The target is a DUF302 domain-containing protein from Alphaproteobacteria: MTFMTNLFRSGLFAAAAAVALIPAARADDHMIVKESARSVSETIDTLQAALEEKGIAIVGRVDHQANAKKAGLELPPTMLLIFGNPKLGTPLMQANRRIGIDLPMKALAWEADGKVYLAYTDPQELKDRHDIDDKDEIFDQMSKALGAFTDKATAK

The starting design is an 89-residue minibinder: SPEPSPEEKEILEKMREMAGDEDELKLEIIDDIEKILREAAAAENKEEIEKTTDKLEQIALVVEVLFDEEFESLLQQLIEILERKKEAA

The predicted pose of the binder on its target:
């Protein structure tokens, strides 16, 4: 969180040259980002339906735009979907309990510059982050399934 | 290279019939299962068979969540065959 909270200060010297002089804090490359042909809400609704069809539970939705509005702030459409299944998550936490900080899985849709994006953490990154080396097939299949679900959610 | 047994091939064929031509996720999982069965056919000792059985058991957890009971049942039959191979090794 420290890099995200400090990125604001880089803007205080705000000339194009200041941007060129201060390297952007590298976004965590551990996310997969896809452009969506749908609106933010339609992208999330389609993803949710695909997950539910396969028996994956929806833990929650966070409408960041609505929350920003309640705080008196402006934010373009931004929505988080939280989803999982304990039959998959529990074996991973048994291997390393700390992966529970990153479960259930999450996907974020947002609008920027007239385009809509959908992003999620690659399950392979969670494997590497938590040093789990005995569940490769679970992570591989999670990555393939999320790839397919998010492709469906972002297609027209 | 070693191939899955006739019993395993029959089960794989049933799984492919269930996927048809257009269920890409099922087709990919079936391909992964077949690869693991070929590894098991090439295994030289009990430890190698155990590793392949563990891989199929991991896939079975995903299949239990994502797919129907018939598809899962076929995968469980493959796991039972590998358990028999492991006990015989």
């Amino acid at each position: 969180m420290t890099f995200m909270t400090n990125l604001f200060r880089s803007g205080l010297f705000a000339a194009a040259a200041a941007v060129a002089l201060i390297p952007a804090a590298r976004a965590d490359d551990h996310m997969i980002v896809k452009e969506s042909a749908r609106s933010v809400s339609e992208t999330i609704d389609t993803l949710q339906a695909a997950l539910e069809e396969k028996g994956i539970a929806i833990v929650g939705r966070v409408d960041h735009q609505a929350n920003a509005k309640k705080a008196g702030l402006e934010l373009p459409p931004t929505m988080l979907l939280i989803f999982g299944n304990p039959k998959l998550g529990t074996p991973l936490m048994q291997a390393n309990r700390r992966i529970g900080i990153d479960l259930p899985m999450k996907a974020l849709a947002w609008e920027a510059d007239g385009k809509v994006y959908l992003a999620y953490t690659d399950p392979q990154e969670l494997k590497d982050r938590h040093d789990i080396d005995d569940k490769d097939e679970i992570f591989d299949q999670m990555s393939k399934a999320l790839g397919a679900f998010t492709d469906k959610a972002t297609a027209k | 290279s070693p191939e899955p047994s006739p019993e395993e091939k029959e089960i794989l064929e049933k799984m492919r019939e269930m996927a048809g031509d257009e269920d890409e996720l099922k087709l990919e999982i079936i391909d992964d299962i077949e690869k693991i069965l070929r590894e098991a056919a090439a295994a030289e000792n009990k430890e190698e068979i155990e590793k392949t059985t563990d891989k199929l058991e991991q896939i079975a957890l995903v299949v239990e969540v994502l797919f129907d009971e018939e598809f899962e049942s076929l995968l469980q039959q493959l796991i039972e065959i590998l358990e028999r191979k492991k006990e015989a090794a």

The target site combines nonpolar residues (I56, L88, I138, F149) with polar and charged ones (K87, E137, Q141, K144). Binder helix 2 lies against target Q141, K144 and A145, while helix 3 spans the surface from target E137 to K87 and I56.

All structures and outcomes here are computed predictions, not laboratory measurements. Each round mutates the reference, meaning the best binder so far, and is compared with it.

## Round 1

With I59->P/L61->I/V65->P, predicted affinity falls sharply. Binder V65 originally rests against target N85, K87 and L88, but the variant cannot be placed reliably. Proline lacks a backbone amide hydrogen, so two of them probably disrupt helix 3.

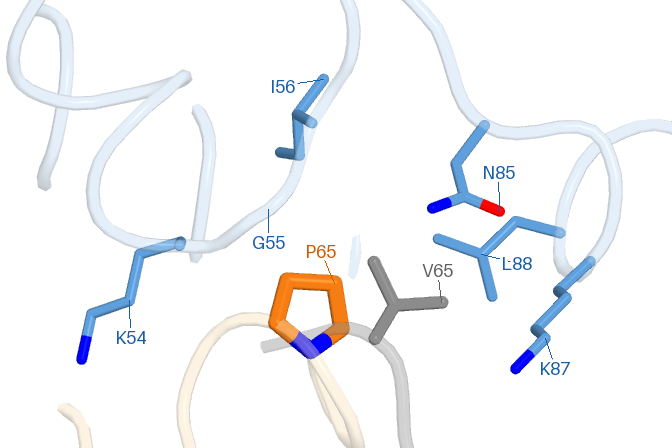
V65->P, overlaid on the reference pose near target N85, K87 and L88, with the old side chain gray, the new orange and target residues blue. These views use one predicted model apiece and draw its polar contacts as dashes; only those that persist from model to model count as bonds in the text.

## Round 2

The predicted effect of E28->M/K55->E/Q58->R is strongly negative. In the reference, binder Q58 hydrogen-bonds to the backbone of target D134, E137 and I138. No dependable complex emerges, perhaps because arginine fits poorly there or the new glutamate repels target E137.

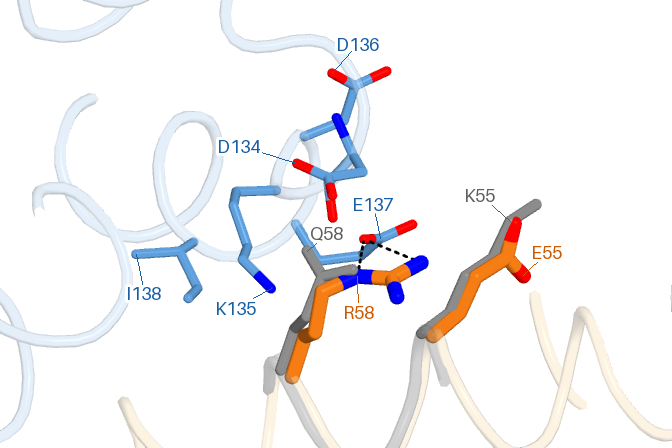
Q58->R and K55->E beside target D134 through I138.

## Round 3

Q58->E/V65->Y greatly decreases predicted affinity, leaving the binding geometry uncertain. Glutamate cannot donate glutamine's hydrogen bonds to the target backbone, and tyrosine may be too large for valine's place beside target L88.

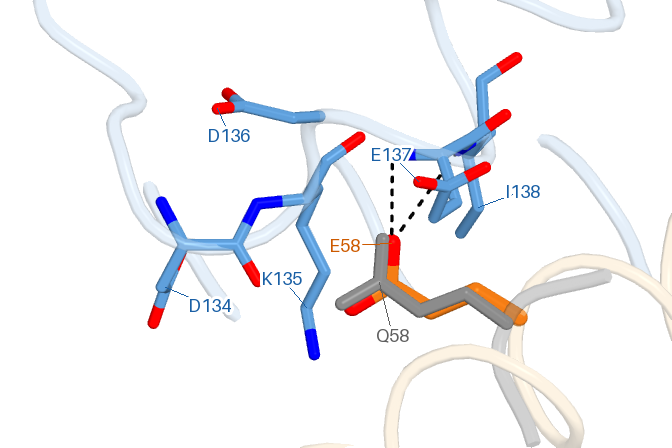
Q58->E beside target D134 through I138.

## Round 4

After I29->E/K55->M, predicted affinity falls. Binder E29 adds a hydrogen bond to target Q141 and M55 still touches target E137, so contacts alone do not explain the decline. Added net negative charge near that acidic residue may contribute.

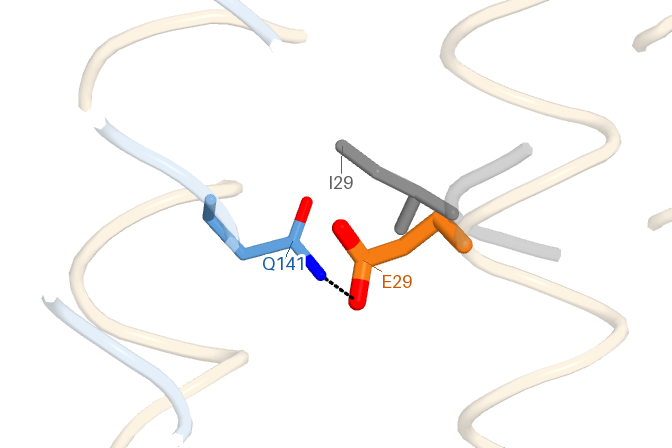
I29->E next to target Q141.

## Round 5

With D32->S/E87->A, predicted affinity rises, and both mutations enter the reference. Serine keeps the hydrogen bond to target Q141 but gives up the salt bridge to target K144, which now meets binder E28 instead of L25. Binder L25 gains target A148 and F149, suggesting that the smaller serine lets helix 2 settle differently. Binder position 87, in helix 4, makes no lasting contact, though neither mutation is tested alone.

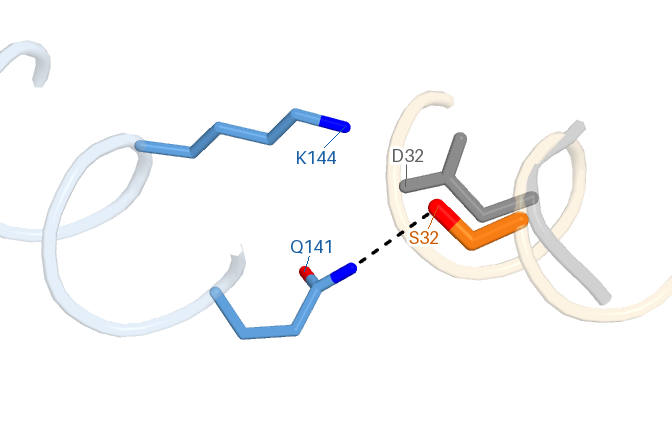
D32->S with target Q141 and K144.

## Round 6

L61->Y/E64->Q/L66->Q has a large negative predicted effect. Tyrosine keeps target P91 and adds I138, but binder Q64 loses the salt bridge to target K87, and Q66 only grazes target I56. Weakening both a charged and a nonpolar contact plausibly outweighs anything the ring adds.

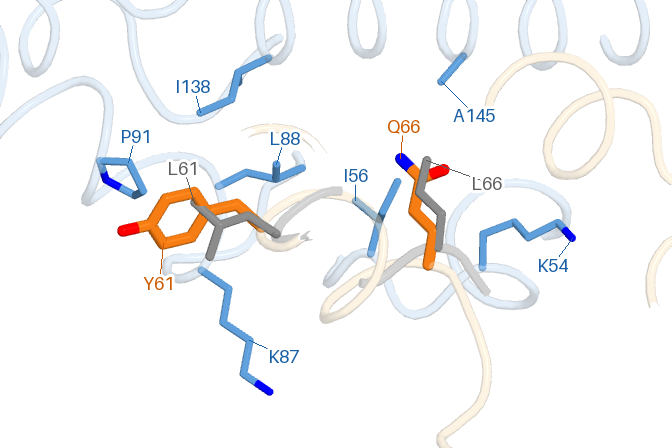
L61->Y and L66->Q among target I56, P91 and I138.

## Round 7

D31->E/E64->N leaves predicted affinity essentially unchanged, and the reference stands. Binder position 31 stays out of the interface. At position 64, a hydrogen bond to target K87 replaces the salt bridge and appears to be an adequate substitute.

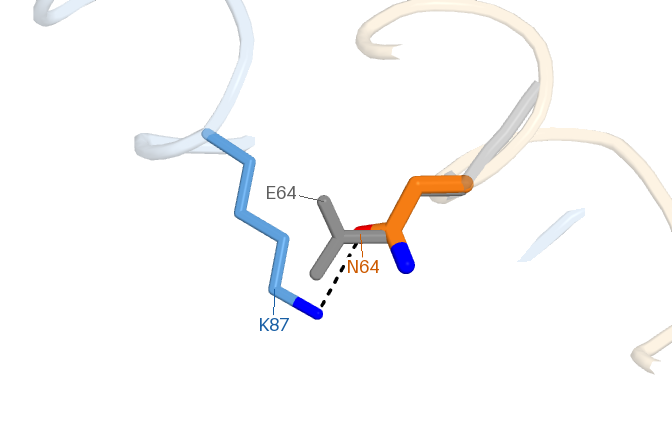
E64->N facing target K87.

## Round 8

For I59->N/V65->W, predicted affinity decreases steeply. The original side chains touch target E137 and the target N85, K87 and L88 patch, respectively, whereas the variant has no reliable placement. Crowding by tryptophan is plausible, as with tyrosine earlier, but asparagine may also weaken the helix.

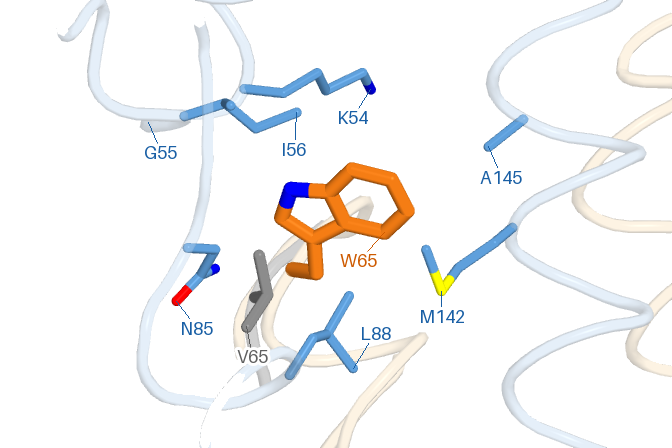
V65->W near target I56, N85 and L88.

## Round 9

The predicted effect of E28->M/K55->R is roughly neutral, so neither mutation is kept. Methionine preserves contact with target K144, and arginine adds a salt bridge to target E137. Such pairs often gain little because both charges must shed water.

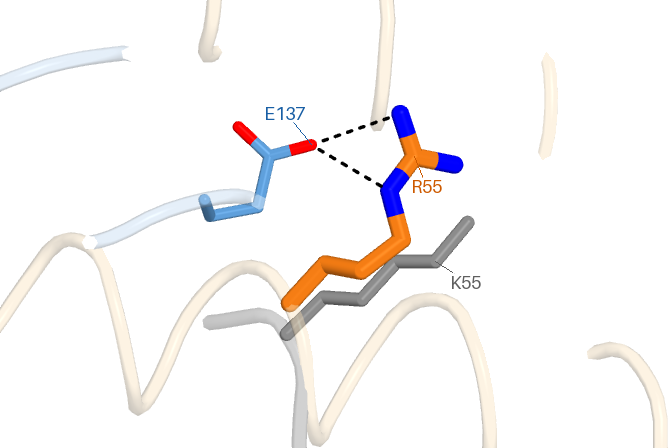
K55->R facing target E137.

## Round 10

With K55->Y/L61->E/E64->A, predicted affinity falls substantially. Tyrosine maintains contact with target E137, but alanine loses target K87. Binder E61 shifts from target P91 to I138, where a charge against a nonpolar side chain is probably costly.

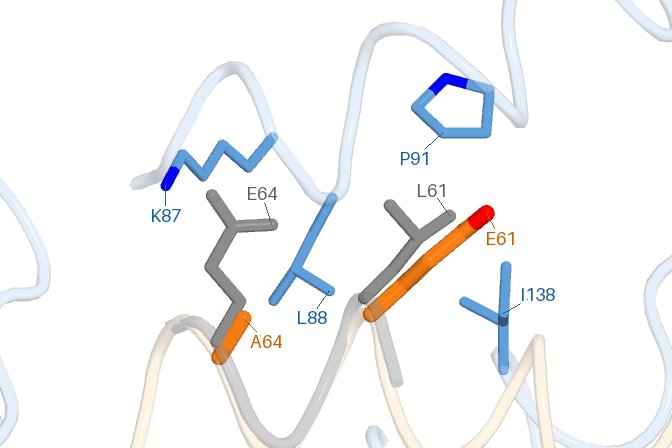
L61->E and E64->A with target K87, L88, P91 and I138.

## Round 11

With E28->F/I29->A/L61->V, predicted affinity increases greatly, and this variant becomes the reference. Phenylalanine spreads across target D140, Q141 and K144, where glutamate met only K144, while alanine largely withdraws from Q141. Valine trades target P91 for the hydrophobic L88 and I138. Binder E24 also gains a salt bridge to target K144 and contact with A148.

The ring probably covers the carbon portions of polar side chains, with alanine perhaps making room, but the individual contributions are unresolved.

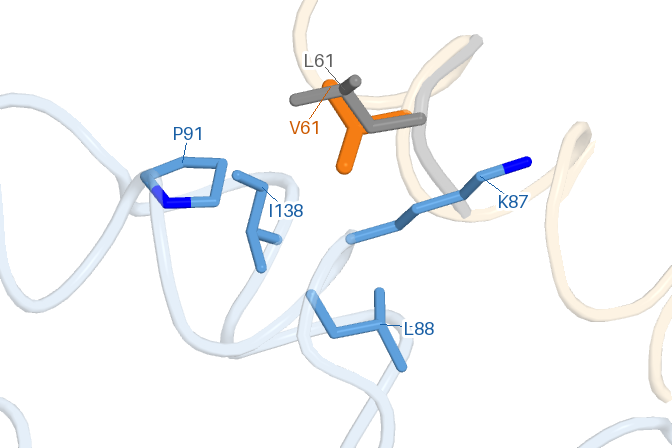
L61->V among target K87, L88, P91 and I138.

## Round 12

E24->Y/V62->P/E64->M sharply decreases predicted affinity. The salt bridges to target K144 and K87 both disappear, although methionine still touches K87. Proline loses valine's contact with target I138 and may distort helix 3.

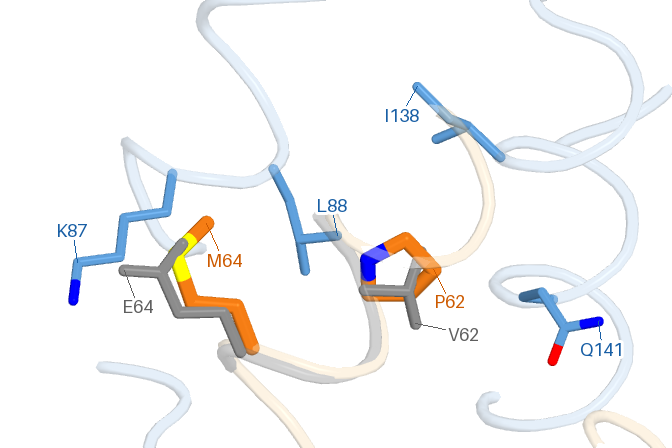
V62->P and E64->M near target K87, L88, I138 and Q141.

## Round 13

The predicted effect of L25->P/F28->I/I59->V is strongly negative. Proline retains target F149 but loses K144 and A145, isoleucine reaches only target K144, and valine just brushes target E137. Binder E24 also loses its salt bridge. Reduced coverage and a strained helix 2 are both plausible causes.

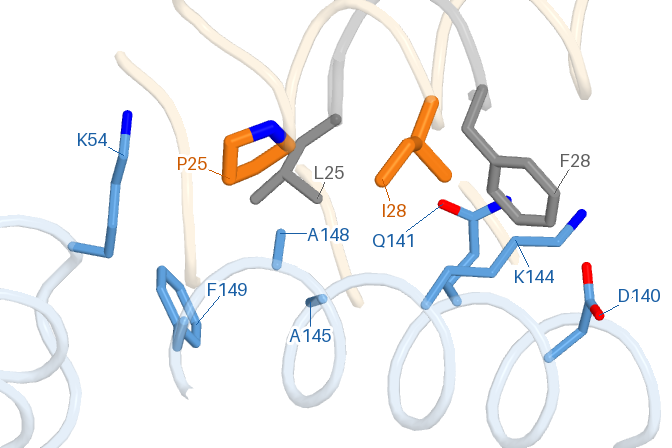
L25->P and F28->I with target D140, Q141, K144, A145 and F149.

## Round 14

After I36->H/Q58->K/L66->Q, predicted affinity falls steeply. Lysine forfeits the hydrogen bonds to the target backbone and brings a positive charge close to target K135, probably causing repulsion. Binder H36 loosens contact with target E137, while binder Q66 leaves the nonpolar target I56 for K54.

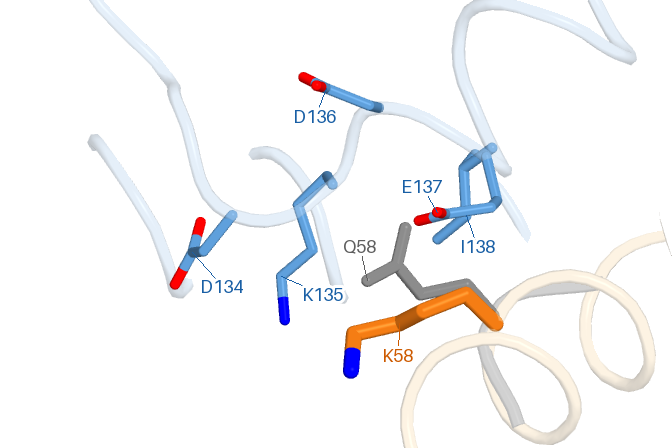
Q58->K beside target D134 through I138.

## Round 15

S32->T/K55->R/E64->A produces a large decrease in predicted affinity. Threonine retains the hydrogen bond to target Q141 and arginine again pairs with target E137, but alanine abandons target K87. Since arginine is tolerated in round 9, the likelier causes are that loss or threonine's extra methyl group.

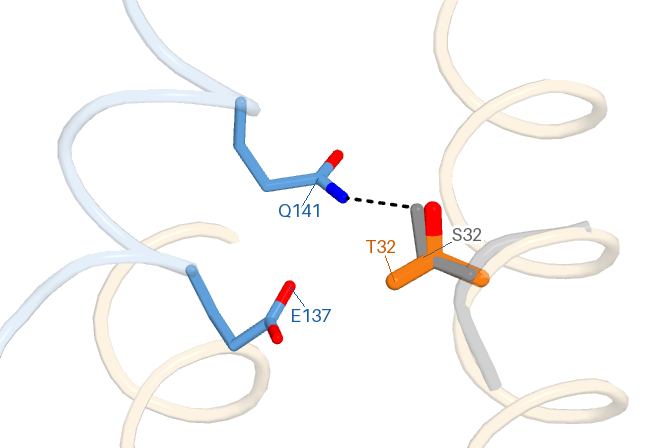
S32->T near target E137 and Q141.

## Round 16

For K55->V/V65->L, predicted affinity falls far below the reference. Binder V55 still meets target E137, while L65 keeps target N85 and L88 but loses K87. Binder F28, I36 and V62 also shed contacts, suggesting that the longer leucine may displace the binder.

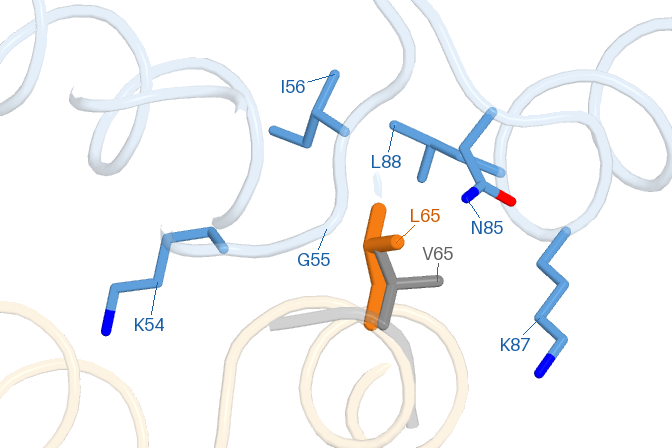
V65->L near target I56, N85, K87 and L88.

## Round 17

E24->V/K55->A/I59->K has a strongly negative predicted effect. Binder K59 gains a salt bridge to target E137 and a hydrogen bond to Q141. However, valine cannot pair with target K144, alanine scarcely reaches target E137, and binder S32 loses its bond to target Q141. The new interactions apparently fail to offset these losses.

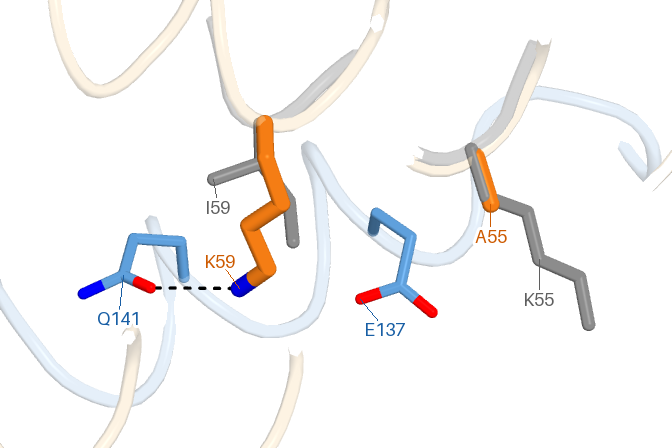
I59->K and K55->A with target E137 and Q141.

## Final design and target preferences

The best design comes from round 11 and carries E28->F/I29->A/D32->S/L61->V/E87->A, with predicted affinity far above the start: SPEPSPEEKEILEKMREMAGDEDELKLFAIDSIEKILREAAAAENKEEIEKTTDKLEQIAVVVEVLFDEEFESLLQQLIEILERKKAAA

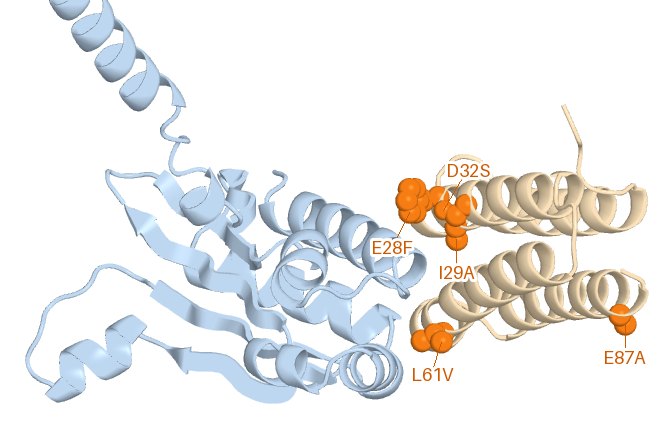
The final complex, with the target pale blue, the binder pale orange and side chains that differ from the start as orange spheres.

On binder helix 2, the predictions favor glutamate at 24 for target K144, leucine at 25 against target A145 and F149, and an aromatic ring at 28 over target D140, Q141 and K144. Small side chains accompany them: alanine at 29, and serine at 32 to hydrogen-bond with target Q141.

On helix 3, they favor neutral glutamine at 58 for the target backbone around D134 to E137, compact valines at 61, 62 and 65 around target L88, and leucine at 66 against target I56. Position 64 suits a polar partner for target K87, either glutamate or asparagine. Binder I36, K55 and I59 flank target E137, where variants with added salt bridges show no predicted gain.

Because the mutations come in groups, these preferences remain inferences. The predictions argue against proline in either interface helix, charge at 58 or 61, larger residues at 65, glutamine at 66, and removing the polar partners of target K87 and K144.